The site on the DUF2147 domain-containing protein from Arundinibacter roseus posed a problem of mixed chemistry. Its strands and loops set charged and polar side chains beside valines, glycines and an exposed tyrosine, so a binder had to cover nonpolar surface without leaving the neighbouring polar groups unpaired. The candidate was a 93-residue minibinder. No design here was made or assayed, and every structure and binding effect was computed.

Target sequence: MKCLWSMLLLLATVTASAQTTSNDITGKWMAEDGSARFEIYKSGNEYRGKITWLKNPKGSKATDQRNPDKSLRNRPILGLEILTGLKYHPSENTWNGGRLYSPENGVYADASVTRVDINTIKIQGRKYGVAKTKTWKRYED

Starting binder: DDDLNFFLFASENGFIVYVYTSDGRFIARVPFKPNDDDVPVNFEDVDEDSLSEEQQRKILMSLIRKLSEETGYSISEVIEIFKRNGYELDGLQ

Predicted starting complex, target first:
């Protein structure tokens, strides 16, 4: 009887420790300048992210007018998946190998994400050897 | 004291860089087409995702030279403006 309880306590301890040390970037995020809000989520073996809110009142009706693909220009910006294909690399503690799309600029770039802490991530877009990094803050409703 | 912002927009064959002061004063509009300068490969015939790191570095240096020419800043000043604005430039310190 005591051995079964000790094994249960050990399993619970291991599980709790694994959950409390997650480097997961999923959740609700906002641009540091307050211009937009995002959600990052797992989809299969990759991480994706979408725009969930835009500061400008017309933002809910804004369309992807600067997209290089003419057929995509009438799609709404709200709900758009702007991060795709990100994969976690434990040795570097980064999520990379993905794509970032900027509807403001009409630019597709290589994406990578670094978690600064539980409430702060840095999103990098890279194109032609030029990279730009933005900071997103976690938020709760 | 060069407090500049770069804004990149897609164009037909590359991109356009707008240069502003941090207080919003327009400085320059710099169109860039990477297949017309020191890049040895016809950029329009090459899939962007297939470019090697060396090809990407050559494109980067072409961009920096173009910005230097259009803005009047030296190469090192353009690089420093990029870095101060939070850009990273592959292979450059």
């Amino acid at each position: 009887m005591k051995c079964l309880w000790s094994m249960l306590l050990l399993l619970a301890t291991v599980t709790a420790s694994a959950q409390t040390t997650s480097n997961d970037i999923t959740g609700k995020w906002m641009a540091e300048d307050g211009s937009a809000r995002f959600e990052i989520y797992k989809s299969g073996n990759e991480y994706r992210g979408k725009i969930t809110w835009l500061k400008n009142p017309k933002g809910s009706k804004a369309t992807d007018q600067r997209n290089p693909d003419k057929s995509l220009r009438n799609r709404p910006i709200l709900g758009l998946e702007i991060l795709t294909g990100l994969k976690y690399h434990p040795s570097e503690n980064t999520w990379n190998g993905g794509r970032l799309y900027s509807p403001e600029n009409g630019v597709y770039a290589d994406a990578s994400v670094t978690r600064v802490d539980i409430n702060t991530i840095k999103i990098q877009g890279r194109k032609y050897g030029v990279a730009k990094t933005k900071t997103w803050k976690r938020y709760e409703d | 004291d060069d407090d500049l912002n770069f804004f990149l927009f897609a164009s037909e064959n590359g991109f356009i860089v707008y240069v502003y002061t941090s207080d919003g004063r327009f400085i320059a509009r710099v169109p860039f087409k990477p297949n017309d300068d020191d890049v040895p490969v016809n950029f329009e015939d090459v899939d962007e995702d297939s470019l090697s790191e060396e090809q990407q570095r050559k494109i980067l240096m072409s961009l920096i030279r173009k910005l230097s020419e259009e803005t009047g800043y030296s190469i090192s000043e353009v690089i420093e403006i990029f870095k101060r604005n939070g850009y990273e430039l592959d292979g450059l310190q």

In the starting model, the binder's F15, F43, E48, L51 and I59 gathered around target Y128. On the first strand, F9 lay against target R66 and N105, while A10 made a backbone hydrogen bond with N105. The binder's C-terminal loop ran along target G129 to K132, with E88 and D90 pairing through their backbones and forming salt bridges to target R126. Each mutant was built on the best design so far and compared with it.

Adding E12→P to the binder was predicted to make binding tighter. Neither residue held a steady contact with the target from this loop, so the contacts did not explain the gain. Proline restricts the backbone and may have steadied the turn after the first strand. The replacement was kept.

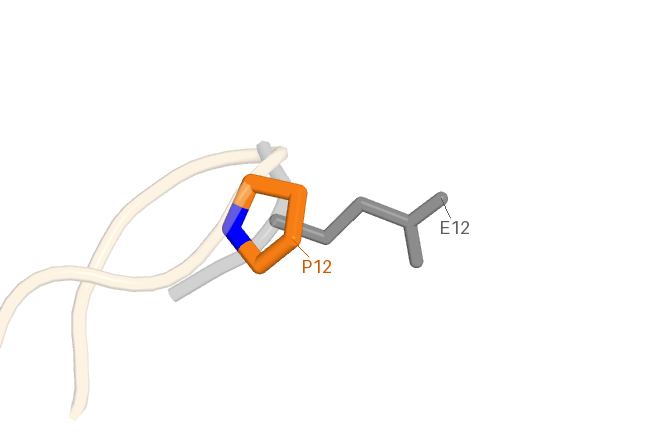
Binder E12→P, with the old binder laid onto the new pose and no target residue near enough to draw; close-ups show old side chains in gray, new ones in orange and target residues in blue. Only one of the repeated predictions is pictured each time, with dashes for its possible hydrogen bonds; a bond that most other predictions lack is treated as absent in the text.

The L51→M mutant, set against the best design so far, was a weaker binder in the prediction. The loop leucine had rested on target Y128, whereas the mutant could not be placed reliably on the target. Methionine is also hydrophobic, but its longer, more flexible chain may have fitted the ring less well. Leucine stayed.

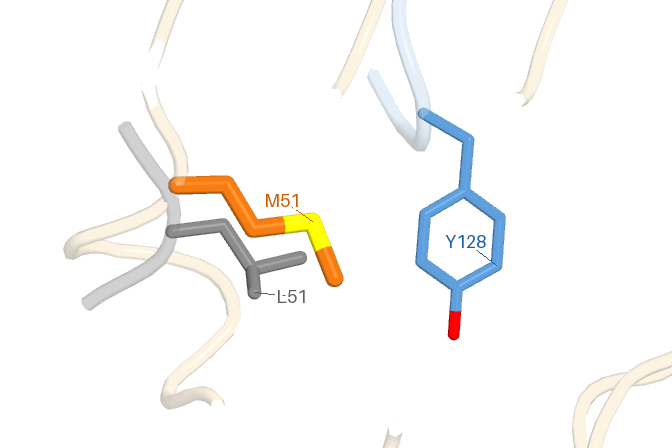
Binder L51→M beside target Y128.

The complex with the N13→D+S22→K mutant was computed to hold less tightly. Neither loop position had been in lasting contact with the target, and the mutant's binding geometry was uncertain. Both replacements added a charge, but nothing showed which mattered or why, and both were dropped.

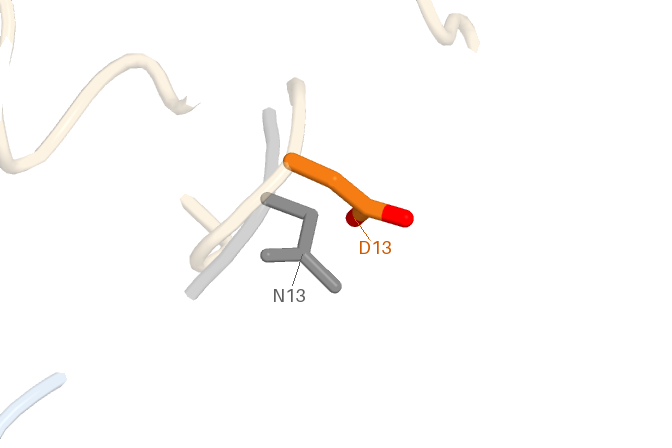
Binder N13→D, with no target residue close enough to be drawn.

L60→M+L89→I greatly weakened predicted binding and was discarded. L60, in the first helix, had grazed target Y128, G129 and V130, and L89, in the C-terminal loop, had packed against V130. No dependable complex emerged. Since both replacements preserved hydrophobicity, side-chain shape probably mattered at one or both positions.

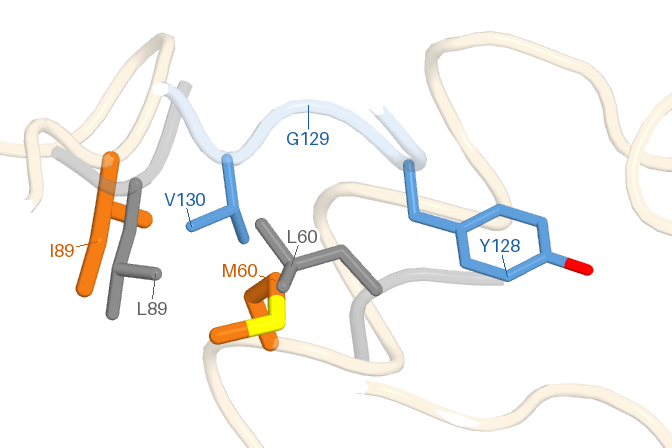
Binder L60→M+L89→I with target Y128, G129 and V130.

Introducing P34→V+Q56→N was expected to tighten binding. The loop proline had made no steady contact, but valine reached target Y128. In the first helix, glutamine had only brushed Y128 and G129, while the shorter asparagine settled against the tyrosine. Binder F15 also gained target V130, although F43 left Y128 and F9 left N105. Fuller enclosure of the ring was a plausible cause, with neither replacement separately creditable. Both were carried forward.

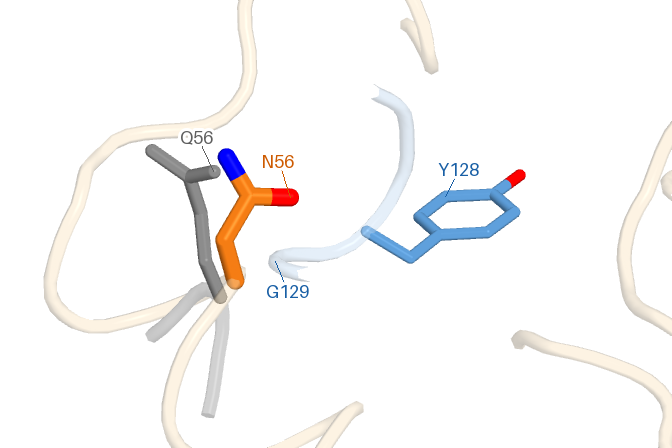
Binder Q56→N near target Y128 and G129.

The P12→E mutant, which restored the original residue, was modelled as a weaker binder. Proline had by now come into light contact with target N105 to V107, K127 and Y128, and glutamate kept none of this. Binder L8 and A10 gained backbone hydrogen bonds to target N105, but F15 lost V130. Proline had thus been favored in both backgrounds, and it remained.

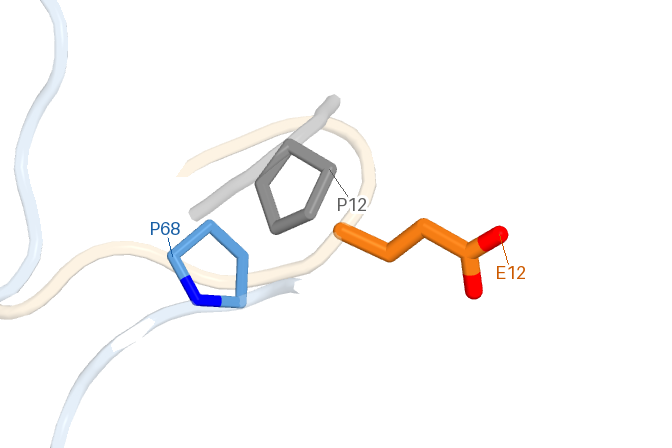
Binder P12→E with target P68, the old binder laid onto the new pose.

The complex with L8→F+E48→Q was predicted to be less tight. The loop residue E48 had formed a salt bridge with target K127, and had both hydrogen-bonded to Y128 and packed against it. Neutral glutamine merely skimmed that region. At position 8, on the first strand, a faint contact with target V130 gave way to faint ones with N105 and V107. The lost charge pair was a likely cost, though not isolated here. Neither replacement was kept.

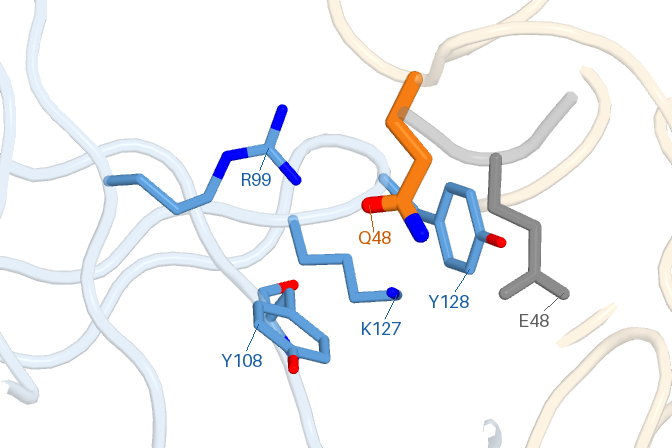
Binder E48→Q among target R99, Y108, K127 and Y128.

G14→I+L51→P weakened binding in the model and was set aside. Isoleucine on the second strand lost the glycine's slight contact with target Y128. Proline at 51 still lay against the ring, but binder E48 lost its hold on both K127 and Y128, despite new contacts from binder P12 and E88. The proline may have reshaped the loop carrying E48, although the glycine replacement could also have contributed.

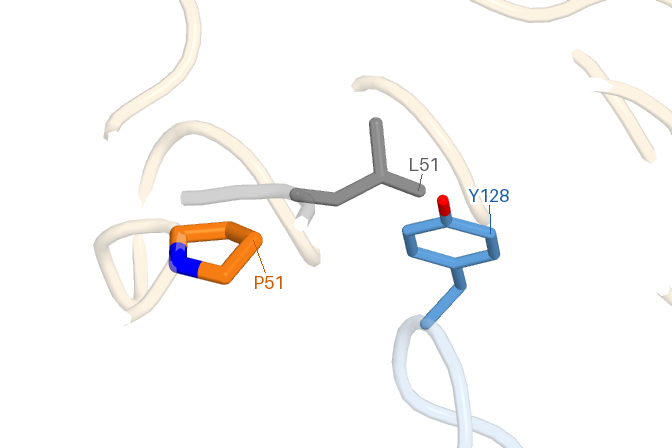
Binder L51→P next to target Y128.

Putting F15→S into the binder was predicted to make binding much weaker. From the second strand, phenylalanine had covered target Y128 and V130. Serine scarcely reached the tyrosine, and the binder shifted, bringing its D49 near the like-charged target D110. A small polar side chain apparently could not fill this hydrophobic space, and it was not adopted.

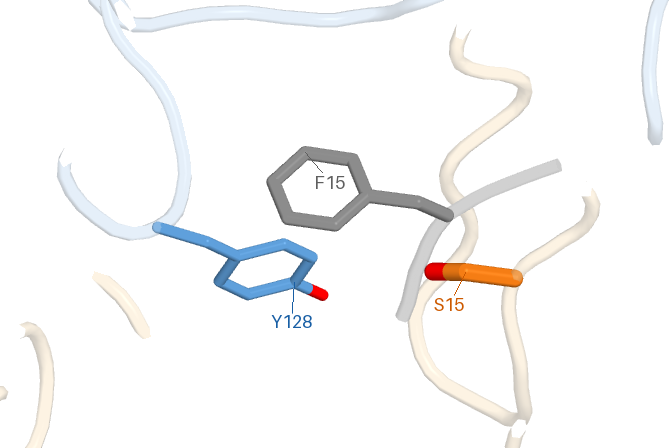
Binder F15→S at target Y128, with the old binder laid onto the new pose.

The E88→S mutant was, by computation, a far weaker binder. Glutamate had hydrogen-bonded to target Q124 while its backbone paired with A131. With serine there was no trustworthy placement. Serine could in principle make the same backbone bond, which suggested that the reach or charge of the side chain mattered. Glutamate was retained.

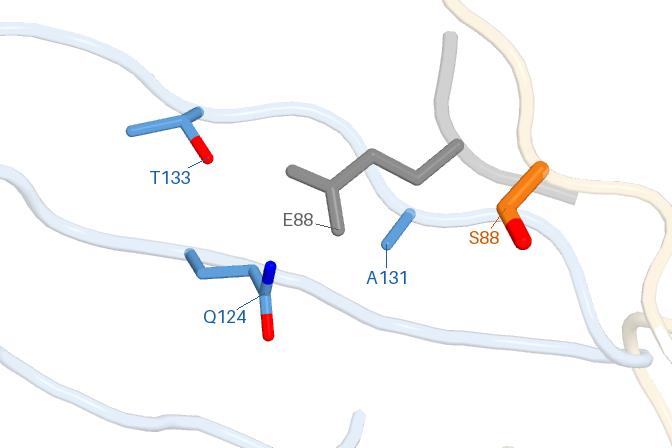
Binder E88→S with target Q124, A131 and T133, the mutant laid onto the earlier design's pose.

The complex with E48→V was expected to hold far less tightly. Valine could supply neither the salt bridge to target K127 nor the side-chain hydrogen bond to Y128, and the model found no convincing arrangement. This lone replacement supported the inference that position 48 needed its polar end as well as its packing. E48 stayed.

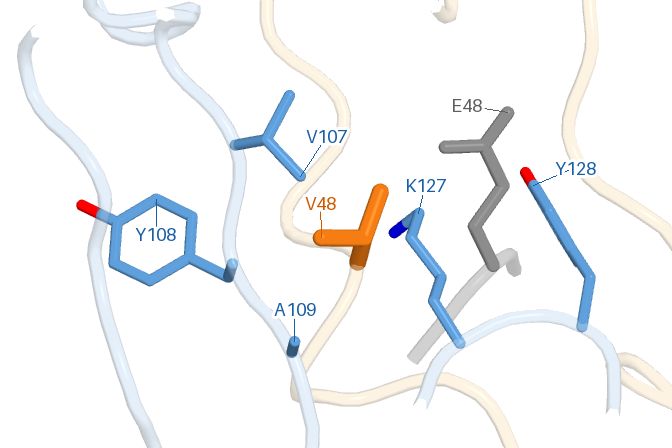
Binder E48→V with target V107, Y108, A109, K127 and Y128, the mutant laid onto the earlier design's pose.

F15→L strengthened predicted binding and was carried forward. Leucine gave up target V130 but remained against Y128. Meanwhile, the first strand engaged more fully, with binder L8 hydrogen-bonding through the backbone to target N105 and F9 resting on R66 and N105. Taken with the serine result, this suggested that position 15 needed hydrophobic bulk, and that leucine supplied it while letting the neighbouring strand seat better.

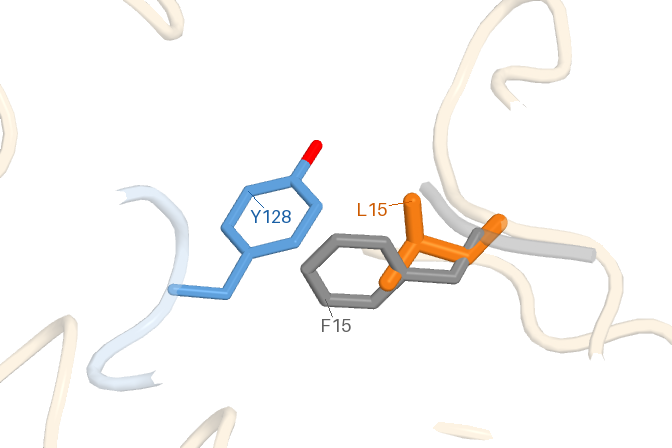
Binder F15→L at target Y128, with the old binder laid onto the new pose.

Adding A10→P was computed to make binding far weaker. Proline still packed against target G106 and V107, but the alanine's backbone hydrogen bond with N105 disappeared, as did the one from binder L8. Proline has no amide hydrogen to donate and fits poorly in a strand, which probably disrupted this pairing. Alanine was kept.

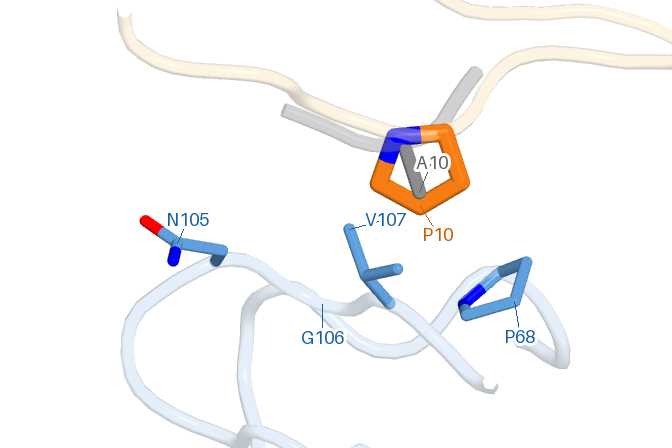
Binder A10→P facing target P68, N105, G106 and V107.

The L8→N+E48→P mutant was a much weaker binder in the prediction. L8 had made a backbone hydrogen bond to target N105, and E48 had engaged K127 and Y128. The mutant's position on the target was unresolved. Losing the glutamate could have been enough, given the valine result, so little was learned about asparagine at 8. Both replacements were dropped.

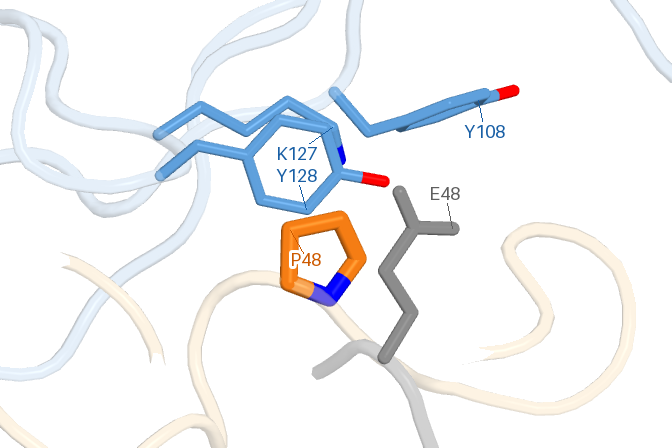
Binder E48→P with target Y108, K127 and Y128, the mutant laid onto the earlier design's pose.

The complex with N13→T+L15→F was modelled as far less tight. Threonine lost the asparagine's glancing contact with target Y128. The restored phenylalanine still packed on the ring, but binder L8 and A10 lost their bonds to target N105, and D49 again approached target D110. This fitted the idea that leucine let the first strand seat, though threonine may have shared the cost. Neither change was retained.

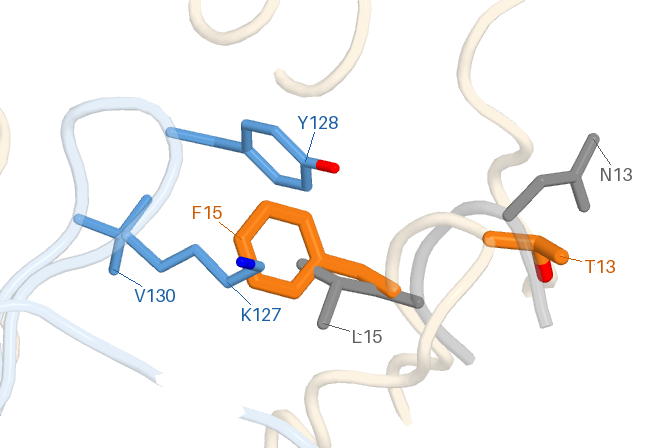
Binder N13→T+L15→F with target K127, Y128 and V130, the old binder laid onto the new pose.

L51→V+L60→H sharply weakened computed binding and was discarded. The leucines had lain against target Y128 and G129, respectively, and no reliable complex was found without them. Valine may have been too short for the ring, or histidine too polar for the surface at the glycine; the pair could not distinguish these explanations.

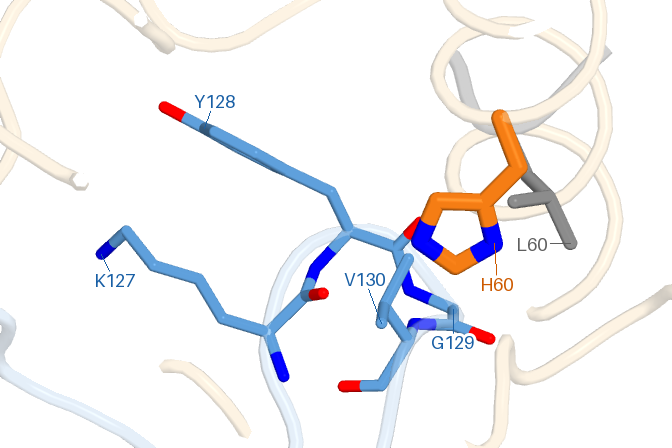
Binder L60→H with target K127, Y128, G129 and V130, the mutant laid onto the earlier design's pose.

Introducing E88→Y+D90→T was predicted to make binding much weaker. Backbone pairing with target A131 and G129 survived, and threonine added a hydrogen bond to the G129 backbone. However, the glutamate's hydrogen bonds to target Q124 and T133 vanished, along with the aspartate's salt bridge to R126. Backbone pairing alone seemed insufficient beside this basic patch, and both acids stayed.

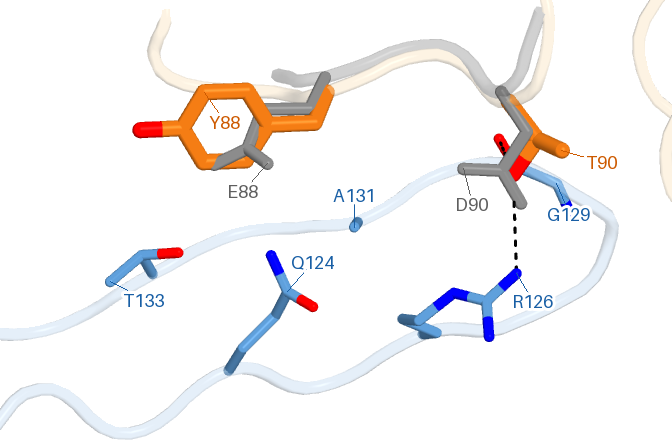
Binder E88→Y+D90→T along target Q124, R126, G129, A131 and T133.

The A28→K+E77→Q mutant was computed to be a stronger binder. Position 28, on the third strand, and position 77, in the second helix, had no steady target contact before or after, and binder E48 even stopped packing on target Y128. The contacts therefore offered no explanation, although the binder's reduced negative charge might have played a part. Both replacements were kept.

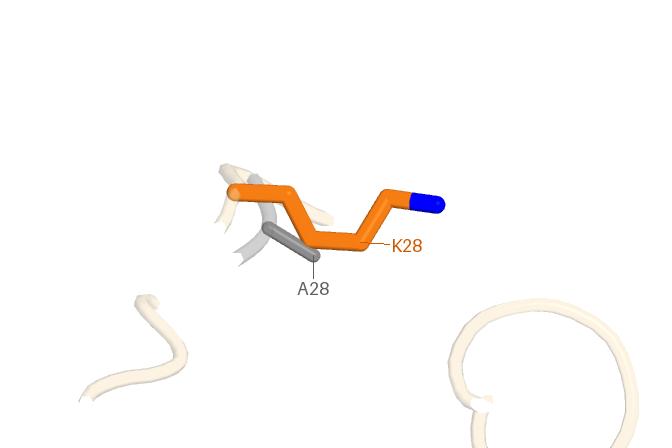
Binder A28→K, with no target residue within drawing range.

The complex with L60→V+I81→T was expected to be less tight. Valine still rested on target G129, and position 81, in the second helix, stayed clear of the target. Binder L8 and P12 found new contacts, but L8 and A10 lost their hydrogen bonds to target N105, and F9 left R66. Smaller side chains in the helices may have altered how the binder sat. The pair was not adopted.

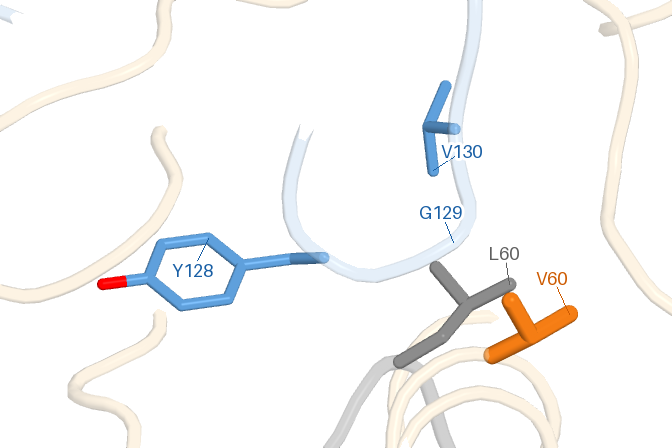
Binder L60→V near target Y128, G129 and V130.

The best design overall carried E12→P+F15→L+A28→K+P34→V+Q56→N+E77→Q. It was predicted to bind far better than the starting design, and its interface was modelled with confidence.

Final binder: DDDLNFFLFASPNGLIVYVYTSDGRFIKRVPFKVNDDDVPVNFEDVDEDSLSEEQNRKILMSLIRKLSEETGYSISQVIEIFKRNGYELDGLQ

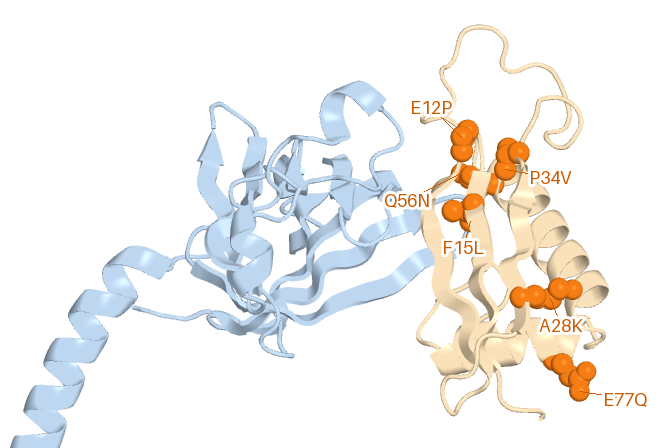
The whole final complex, with the target in pale blue, the binder in pale orange and side chains that differ from the start as orange spheres.

Above all, the predictions favored a close-fitting, largely aliphatic enclosure for target Y128, formed by binder L15, V34, L51, N56 and I59, with L60 on target G129 and L89 on V130. Leucine was preferred to phenylalanine at 15 and to methionine at 51. Position 48 favored glutamate, which hydrogen-bonded to Y128 and in earlier models paired with target K127. In the final model, neighbouring binder D49 formed a salt bridge with target R99.

On either side, the predictions favored backbone pairing. Binder L8 and A10 bonded to target N105, supported by F9 against R66 and by proline in the following turn at 12. In the C-terminal loop, binder Y87 covered target V130 and K132, while E88 and D90 paired with A131 and G129 and extended their acidic side chains toward Q124, T133 and R126. The changes to avoid, on these predictions, were proline at 10, a small polar residue at 15, and loss of the glutamate at 48 or 88. Even conservative swaps of the interface leucines at 51, 60 and 89 called for caution, though those at 60 and 89 were only ever tried alongside another replacement.